Scientist: What surface of the bacterial endoribonuclease YbeY does this nanobody cover?

Target: MIFHIVNVLISQDEDIDLKINESDLTRCTRHINKELKTFRSKNPCLTVSLRFTSVKNMKKLNFSFSGVNKETNVLSFAPDLKEKDEKDNYVGDVAICVDVLKREAKHQNKDFLDHLLHLFTHGVLHLLGYTHGSDGKASEMEALEKQVLKKLGIEDPYQIEL

Starting nanobody: EVQLVESGGGLVQPGGSLRLSCVGSGRTDSIYSTGWYRQAPGQEPEFLARIGYFGAIKYADSVKGRFTISRDLAKSTVYLQMDYLKPEDTAVYYCNARLVRNRDEAWGQGTQVTVSS

Folding the sequences together gives this model.
């Protein structure tokens, strides 16, 4: 039986000392894979890099790739998956700014890990071709995020947008 | 515009080693990831290894443990260290850059590796 898998390679900037339980990320990727099966007839096996970084480095990244000299919570770097070698399935990177993550969790009264898993799920879906800018695709992306987070026991992050 | 130039190929005996280099020039700031492929005559191209923007690495199962990808960002160069070479490793080796936007790719012209006694 062929499974749809998102493999995650984790790294941090030298000045970041974030302790992450890998089992939480593994649970998250398992649920992403289950929801992708629901929304897609077949998905390739994918490898994604997850990088935890600082405000300073996130500003540099965002400027380099988007021309915006401002930090953001999560940034995804990927080509679209339309044409990929089945064996060359390293498809992109997700960068999460640790200080923005902490600030947002505090301001939104969210558990730190819950917010981290939301941002990670968001970044992965963006790598897979979902976007916020399209009405239909934004709704599909938010529905997938909601289902993944629900399986993890995390409250719907879009509740107030009824 | 990105140009890639491979070097380091040649003739080597079985069991030997070679280190390939892929030097980028032009708009190298547009390179998202760099990988290595090879193609033997009459065969489909075979993926070998890829290094991502943050340095994460993926190898094909066929070369894991024998080949090592690395890079020197200051020199805009990606390397492929090939150890314990076998006659079946004989091929033209190409480096490939995936670029931000448009999903464009850049390919080098290739470097010949021949493993023979």
């Amino acid at each position: 039986m062929i499974f749809h898998i998102v493999n995650v390679l984790i790294s941090q900037d030298e000045d970041i000392d974030l302790k992450i339980n890998e089992s939480d990320l593994t649970r998250c990727t398992r649920h992403i894979n289950k929801e992708l099966k629901t929304f897609r007839s077949k998905n390739p096996c994918l490898t994604v890099s997850l990088r935890f970084t600082s405000v300073k480095n996130m500003k540099k990244l965002n400027f380099s790739f988007s021309g915006v000299n401002k930090e953001t919570n999560v940034l995804s770097f990927a080509p679209d998956l339309k044409e990929k070698d089945e064996k060359d399935n390293y498809v992109g990177d997700v960068a999460i700014c640790v200080d923005v993550l902490k600030r947002e969790a505090k301001h939104q009264n969210k558990d730190f890990l819950d917010h981290l898993l939301h941002l990670f799920t968001h970044g992965v879906l963006h790598l897979l071709g979902y976007t916020h800018g399209s009405d239909g695709k934004a709704s599909e992306m938010e529905a997938l995020e909601k289902q993944v987070l629900k399986k993890l026991g995390i409250e719907d992050p879009y509740q107030i947008e009824l | 515009e990105v140009q890639l130039v491979e070097s380091g190929g040649g003739l080597v005996q079985p069991g030997g080693s070679l280190r390939l280099s892929c030097v980028g020039s032009g708009r190298t700031d547009s390179i998202y990831s760099t990988g290595w492929y090879r193609q033997a005559p009459g065969q489909e191209p075979e993926f070998l290894a890829r290094i991502g923007y943050f340095g994460a690495i993926k190898y094909a199962d066929s070369v894991k443990g024998r080949f090592t990808i690395s890079r020197d960002l200051a020199k805009s160069t990606v390397y492929l260290q090939m150890d314990y070479l076998k006659p079946e490793d004989t091929a033209v080796y190409y480096c490939n850059a995936r670029l931000v936007r448009n999903r464009d790719e850049a390919w080098g012209q290739g470097t010949q590796v021949t493993v023979s006694s």

Colleague: It covers a hydrophobic patch around target L61, F65 and F77, the nearby strand residue D93, and a loop carrying D88 and Y90. Every structure and binding outcome here is computed, not measured. Numbering runs sequentially along each chain rather than following an antibody scheme, and all mutations are in the binder.

Scientist: Is Y53F predicted to improve on the starting design?

Colleague: No, it is a step backward. Binder Y53, in CDR2, rests against target L61 and F65. Phenylalanine removes only the hydroxyl, yet the candidate has no reliable placement. The contacts don't explain why.

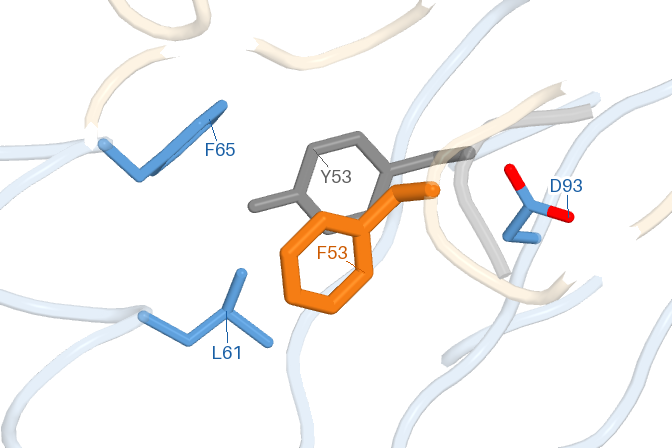
Y53F is shown near target L61, F65 and D93, with the old side chain gray, the new one orange and target residues blue. Here and below, any dashes link polar atoms that lie close in one sampled model; the text follows the consensus of the predictions, so the two can differ.

Scientist: Does F54I weaken or strengthen predicted binding?

Colleague: It weakens it. Binder F54, also in CDR2, nestles among target R51, L61, F77, D93 and A95. With isoleucine the docking becomes uncertain, perhaps because a smaller, branched side chain cannot cover the same surface as a flat ring.

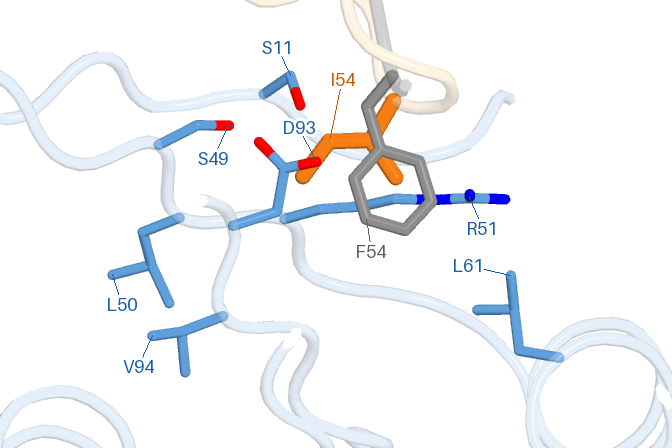
F54I is shown with target S11, S49, R51, L61 and D93.

Scientist: How is modelled binding affected by Y32E with G52A?

Colleague: Negatively. Binder Y32, in CDR1, lies along target F77, A78 and P79 and hydrogen-bonds to D93 and the F77 backbone. Binder G52, in CDR2, just grazes target Y90. No dependable complex emerges. Glutamate might be repelled by target D93, but neither mutation is tested alone.

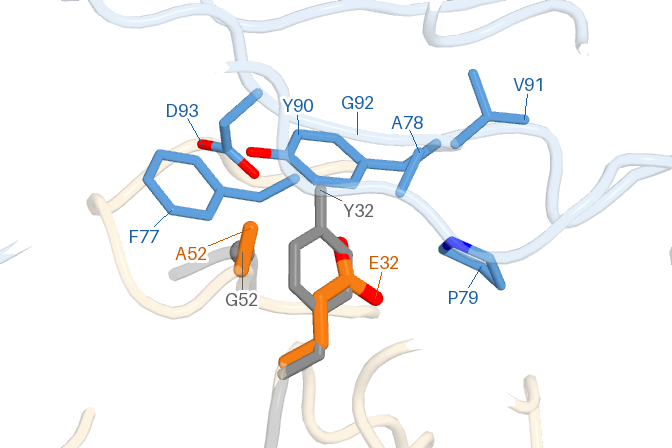
Y32E and G52A are overlaid on the earlier pose, beside target F77, P79, Y90 and D93.

Scientist: Does R103Y lose or gain predicted affinity?

Colleague: It loses some. Binder R103, in CDR3, contacts target P79 and D80, and with tyrosine the nanobody's position is unresolved. A positive side chain plausibly suits that acidic neighbourhood better.

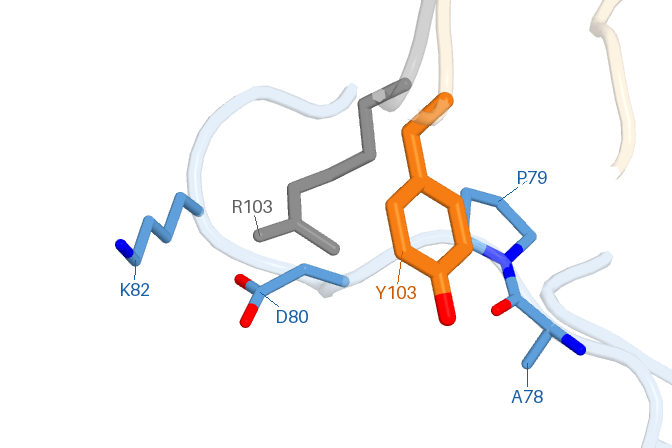
R103Y is overlaid on the earlier pose, near target P79, D80 and K82.

Scientist: With R50N and F54R, is computed binding increased, decreased or unchanged?

Colleague: Decreased. Binder R50, in CDR2, forms a salt bridge with target D88, which neutral asparagine cannot do. F54R puts a positive charge where the ring meets target R51 and L61. Either could explain why this candidate finds no convincing fit.

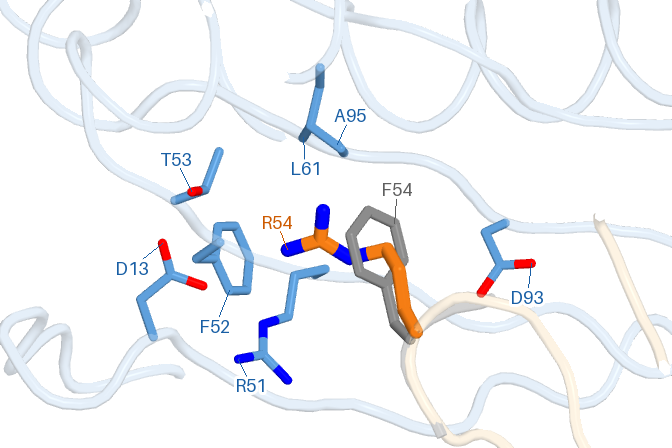
F54R is overlaid on the earlier pose, among target R51, L61, D93 and A95.

Scientist: Is A56W with R103Y expected to beat the best design so far?

Colleague: No, it falls behind. Binder A56, in CDR2, sits against target L9 and Y90, where tryptophan may be too bulky. The placement is uncertain, but R103Y alone already has that effect, so tryptophan's role is unclear.

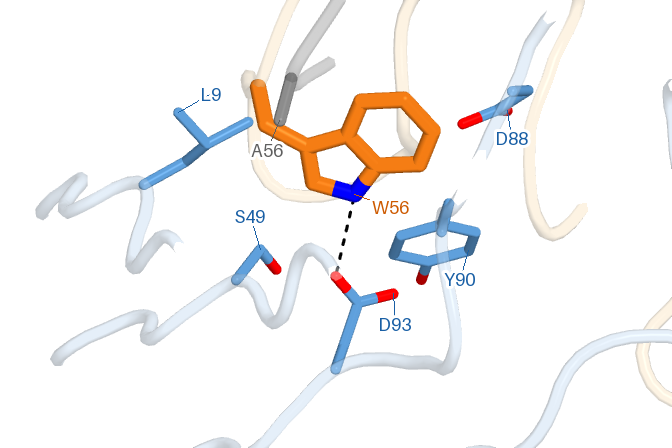
A56W is shown with target L9, S49, D88 and Y90.

Scientist: Does Y53I strengthen or weaken modelled binding?

Colleague: It weakens it. Isoleucine replaces the ring lying on target L61 and F65, and no clear binding mode remains. Together with Y53F, this suggests that hydrophobicity alone is not enough here.

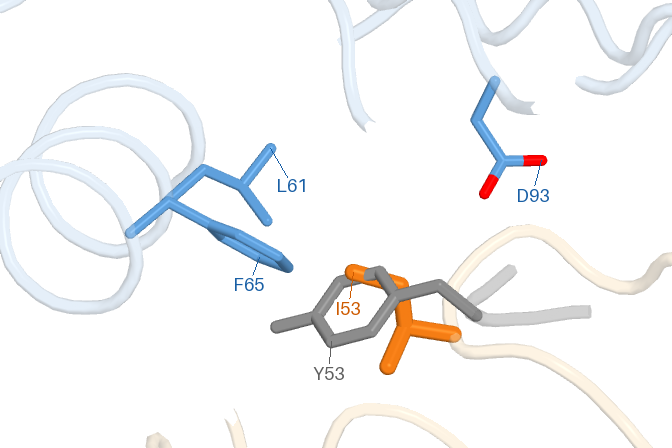
Y53I is shown beside target L61, F65 and D93.

Scientist: How do G52R and F54Y affect predicted binding?

Colleague: Negatively. Arginine adds a long, charged side chain near target Y90, while tyrosine brings a hydroxyl into the partly hydrophobic site by target L61 and F77. The complex is too uncertain to show which matters.

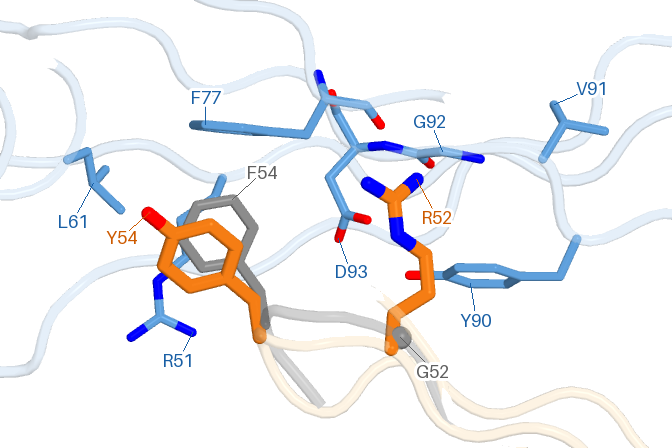
F54Y and G52R are overlaid on the earlier pose, with target R51, L61, F77 and Y90.

Scientist: Does G52Y with Y53L lose or gain computed affinity?

Colleague: It gains a great deal and becomes the best design so far. Binder Y52 lies against target Y90, which glycine hardly reached, and binder L53 meets target F65 and F77 instead of L61 and F65. Binder R98 also reaches target E83. Some contacts go, including hydrogen bonds from binder Y32 to the target D93 backbone and from framework Y37 to target D88. Better nonpolar packing probably outweighs those losses, though the credit belongs to the pair. Both carry forward.

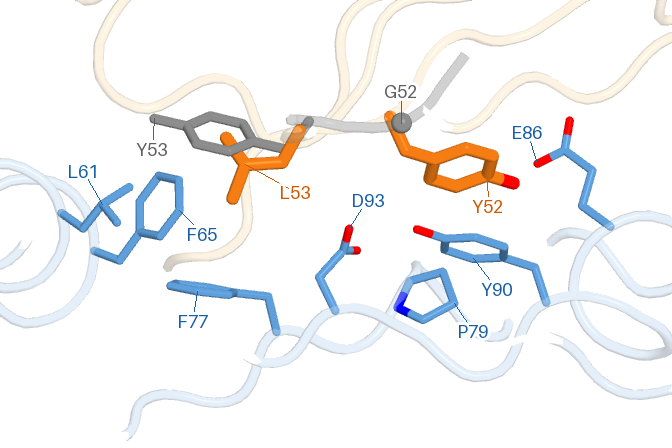
Y53L and G52Y are shown with target L61, F65, F77 and Y90.

Scientist: Do D29E and Y52V leave predicted binding increased, decreased or unchanged?

Colleague: Sharply decreased. Binder D29, in CDR1, hydrogen-bonds to target S64, and the longer glutamate may spoil that geometry. Valine removes the ring resting on target Y90. The candidate cannot be placed reliably, and either change could be responsible.

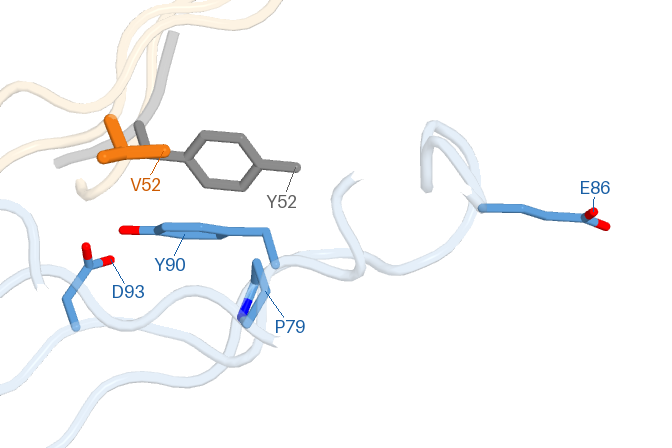
Y52V is shown near target P79, E86, Y90 and D93.

Scientist: Is R50S a predicted improvement?

Colleague: No, a step backward. In the best design so far, binder R50 forms a salt bridge with target E86. Serine makes no lasting contact, and binder R98 also loses its packing against target E83. This acidic stretch appears to favor a long, positive side chain.

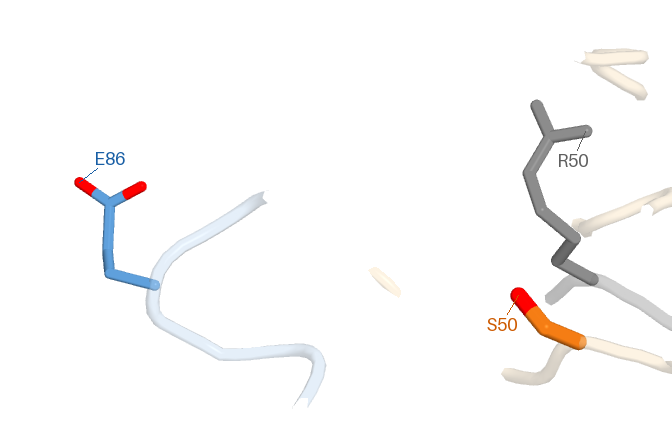
R50S is shown with target E86.

Scientist: Do S30I and F54E weaken or strengthen computed binding?

Colleague: They weaken it greatly. Binder S30, in CDR1, only brushes target F65, whereas F54E trades a well-packed ring for a negative charge beside target D93. That seems the likelier cause, but the mutations come together and yield no trustworthy structure.

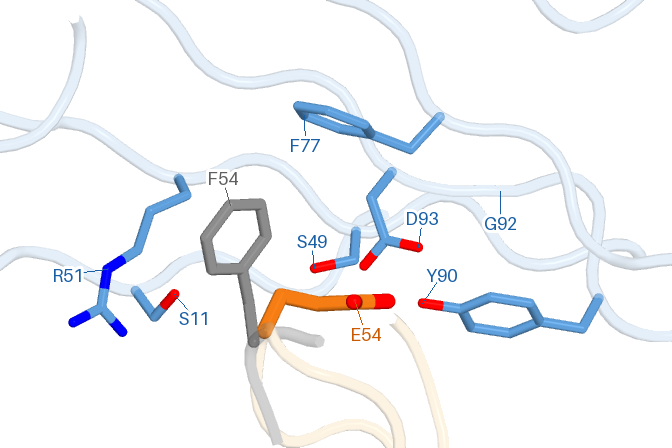
F54E is overlaid on the earlier pose, near target R51, F77, Y90 and D93.

Scientist: How is modelled binding affected by S30F with Y32G?

Colleague: Hardly at all, so neither is kept. Glycine gives up binder Y32's packing and its hydrogen bonds to target F77 and D93, while binder F30 settles against target S64. Framework Y37 and F47 now pack against target E83 in place of binder R98, and binder Y52 reaches target P79. These gains may offset the missing tyrosine.

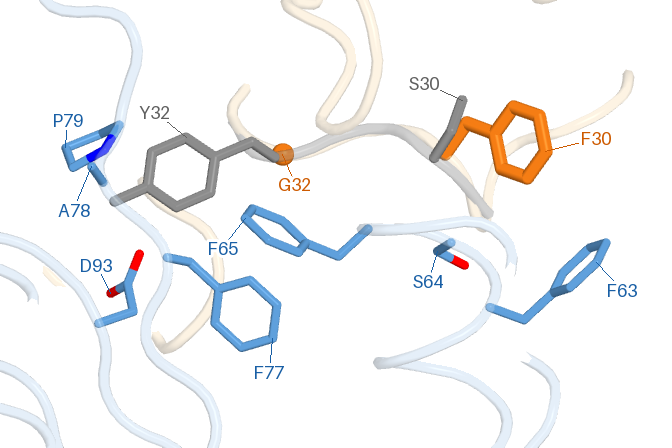
Y32G and S30F are shown with target S64, F65, F77, P79 and D93.

Scientist: Does V100L lose or gain predicted affinity?

Colleague: It gains, and is carried forward. Binder V100, in CDR3, touches target F65, whereas leucine reaches target S64 and F77. Its extra length probably fills the patch better. Meanwhile binder L53 shifts from target F65 to L61, binder K58 gains a salt bridge with target D88, and binder R98 loses its packing and salt bridge with target E83.

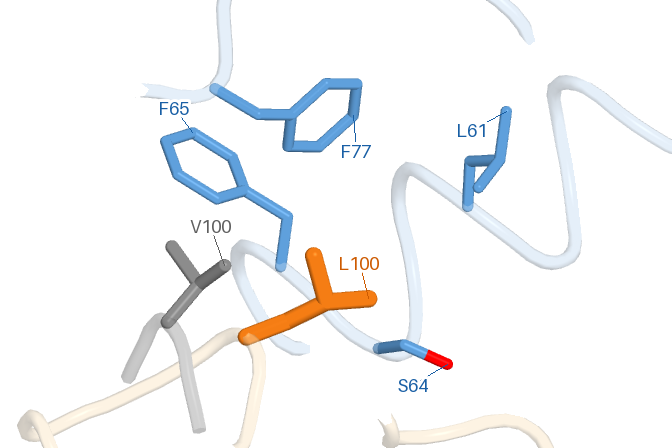
V100L is shown among target L61, S64, F65 and F77.

Scientist: With K58R and R98V, is expected binding increased, decreased or unchanged?

Colleague: Increased, and both are kept. In CDR2, binder R58 retains lysine's salt bridge with target D88 and trades contact with target E86 for Y90. In CDR3, binder R98 sits near the positive target K84, so valine, which only skims target D80, may relieve repulsion. Binder R50 gains a salt bridge with target E83. Against that, binder R101 leaves target F65, binder R103 loses its bridge to target D80, and binder E105 comes close to that same acid. Neither mutation can be credited alone.

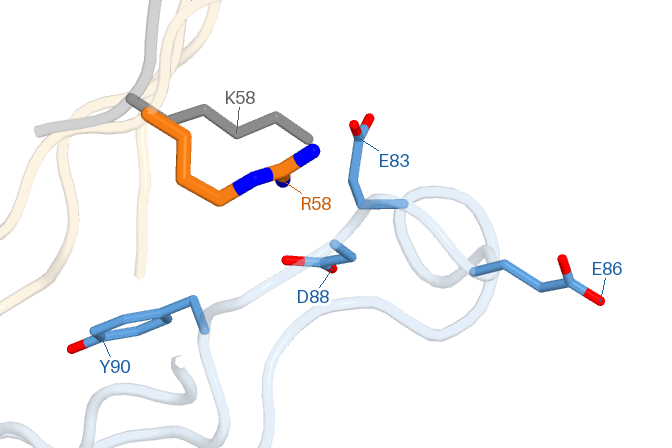
K58R is shown with target E83, E86, D88 and Y90.

Scientist: Which design is best overall?

Colleague: The one carrying G52Y, Y53L, K58R, R98V and V100L. It is predicted to bind far better than the start, with a confidently modelled interface.

Final nanobody: EVQLVESGGGLVQPGGSLRLSCVGSGRTDSIYSTGWYRQAPGQEPEFLARIYLFGAIRYADSVKGRFTISRDLAKSTVYLQMDYLKPEDTAVYYCNAVLLRNRDEAWGQGTQVTVSS

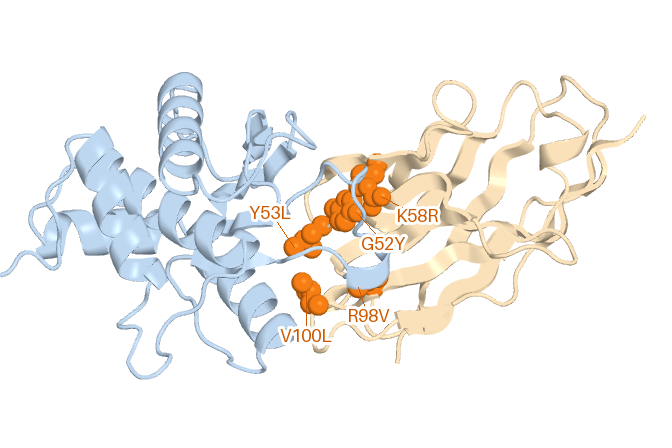
The final complex is shown with the target pale blue, the binder pale orange and side chains that differ from the start as orange spheres.

Scientist: What does this target want from a binder?

Colleague: The predictions favor hydrophobic packing with positive charges alongside. Binder leucines at 53 and 100 cover target L61, F65 and F77. Phenylalanine at binder 54 fits against target R51, D93 and A95, while binder Y52 and the small A56 meet target Y90, though Y52 and L53 are supported as a pair. Binder arginines at 50 and 58 complement target E83 and D88, and neutral valine is favored at 98 in company with R58. Binder Y32 supplies hydrogen bonds, although its loss is tolerated alongside S30F.

The predictions disfavor isoleucine at binder 53 or 54, phenylalanine at 53, serine at 50 and tyrosine at 103. Every candidate that replaces binder F54 or R50 fares worse, so they favor keeping that ring and that charge.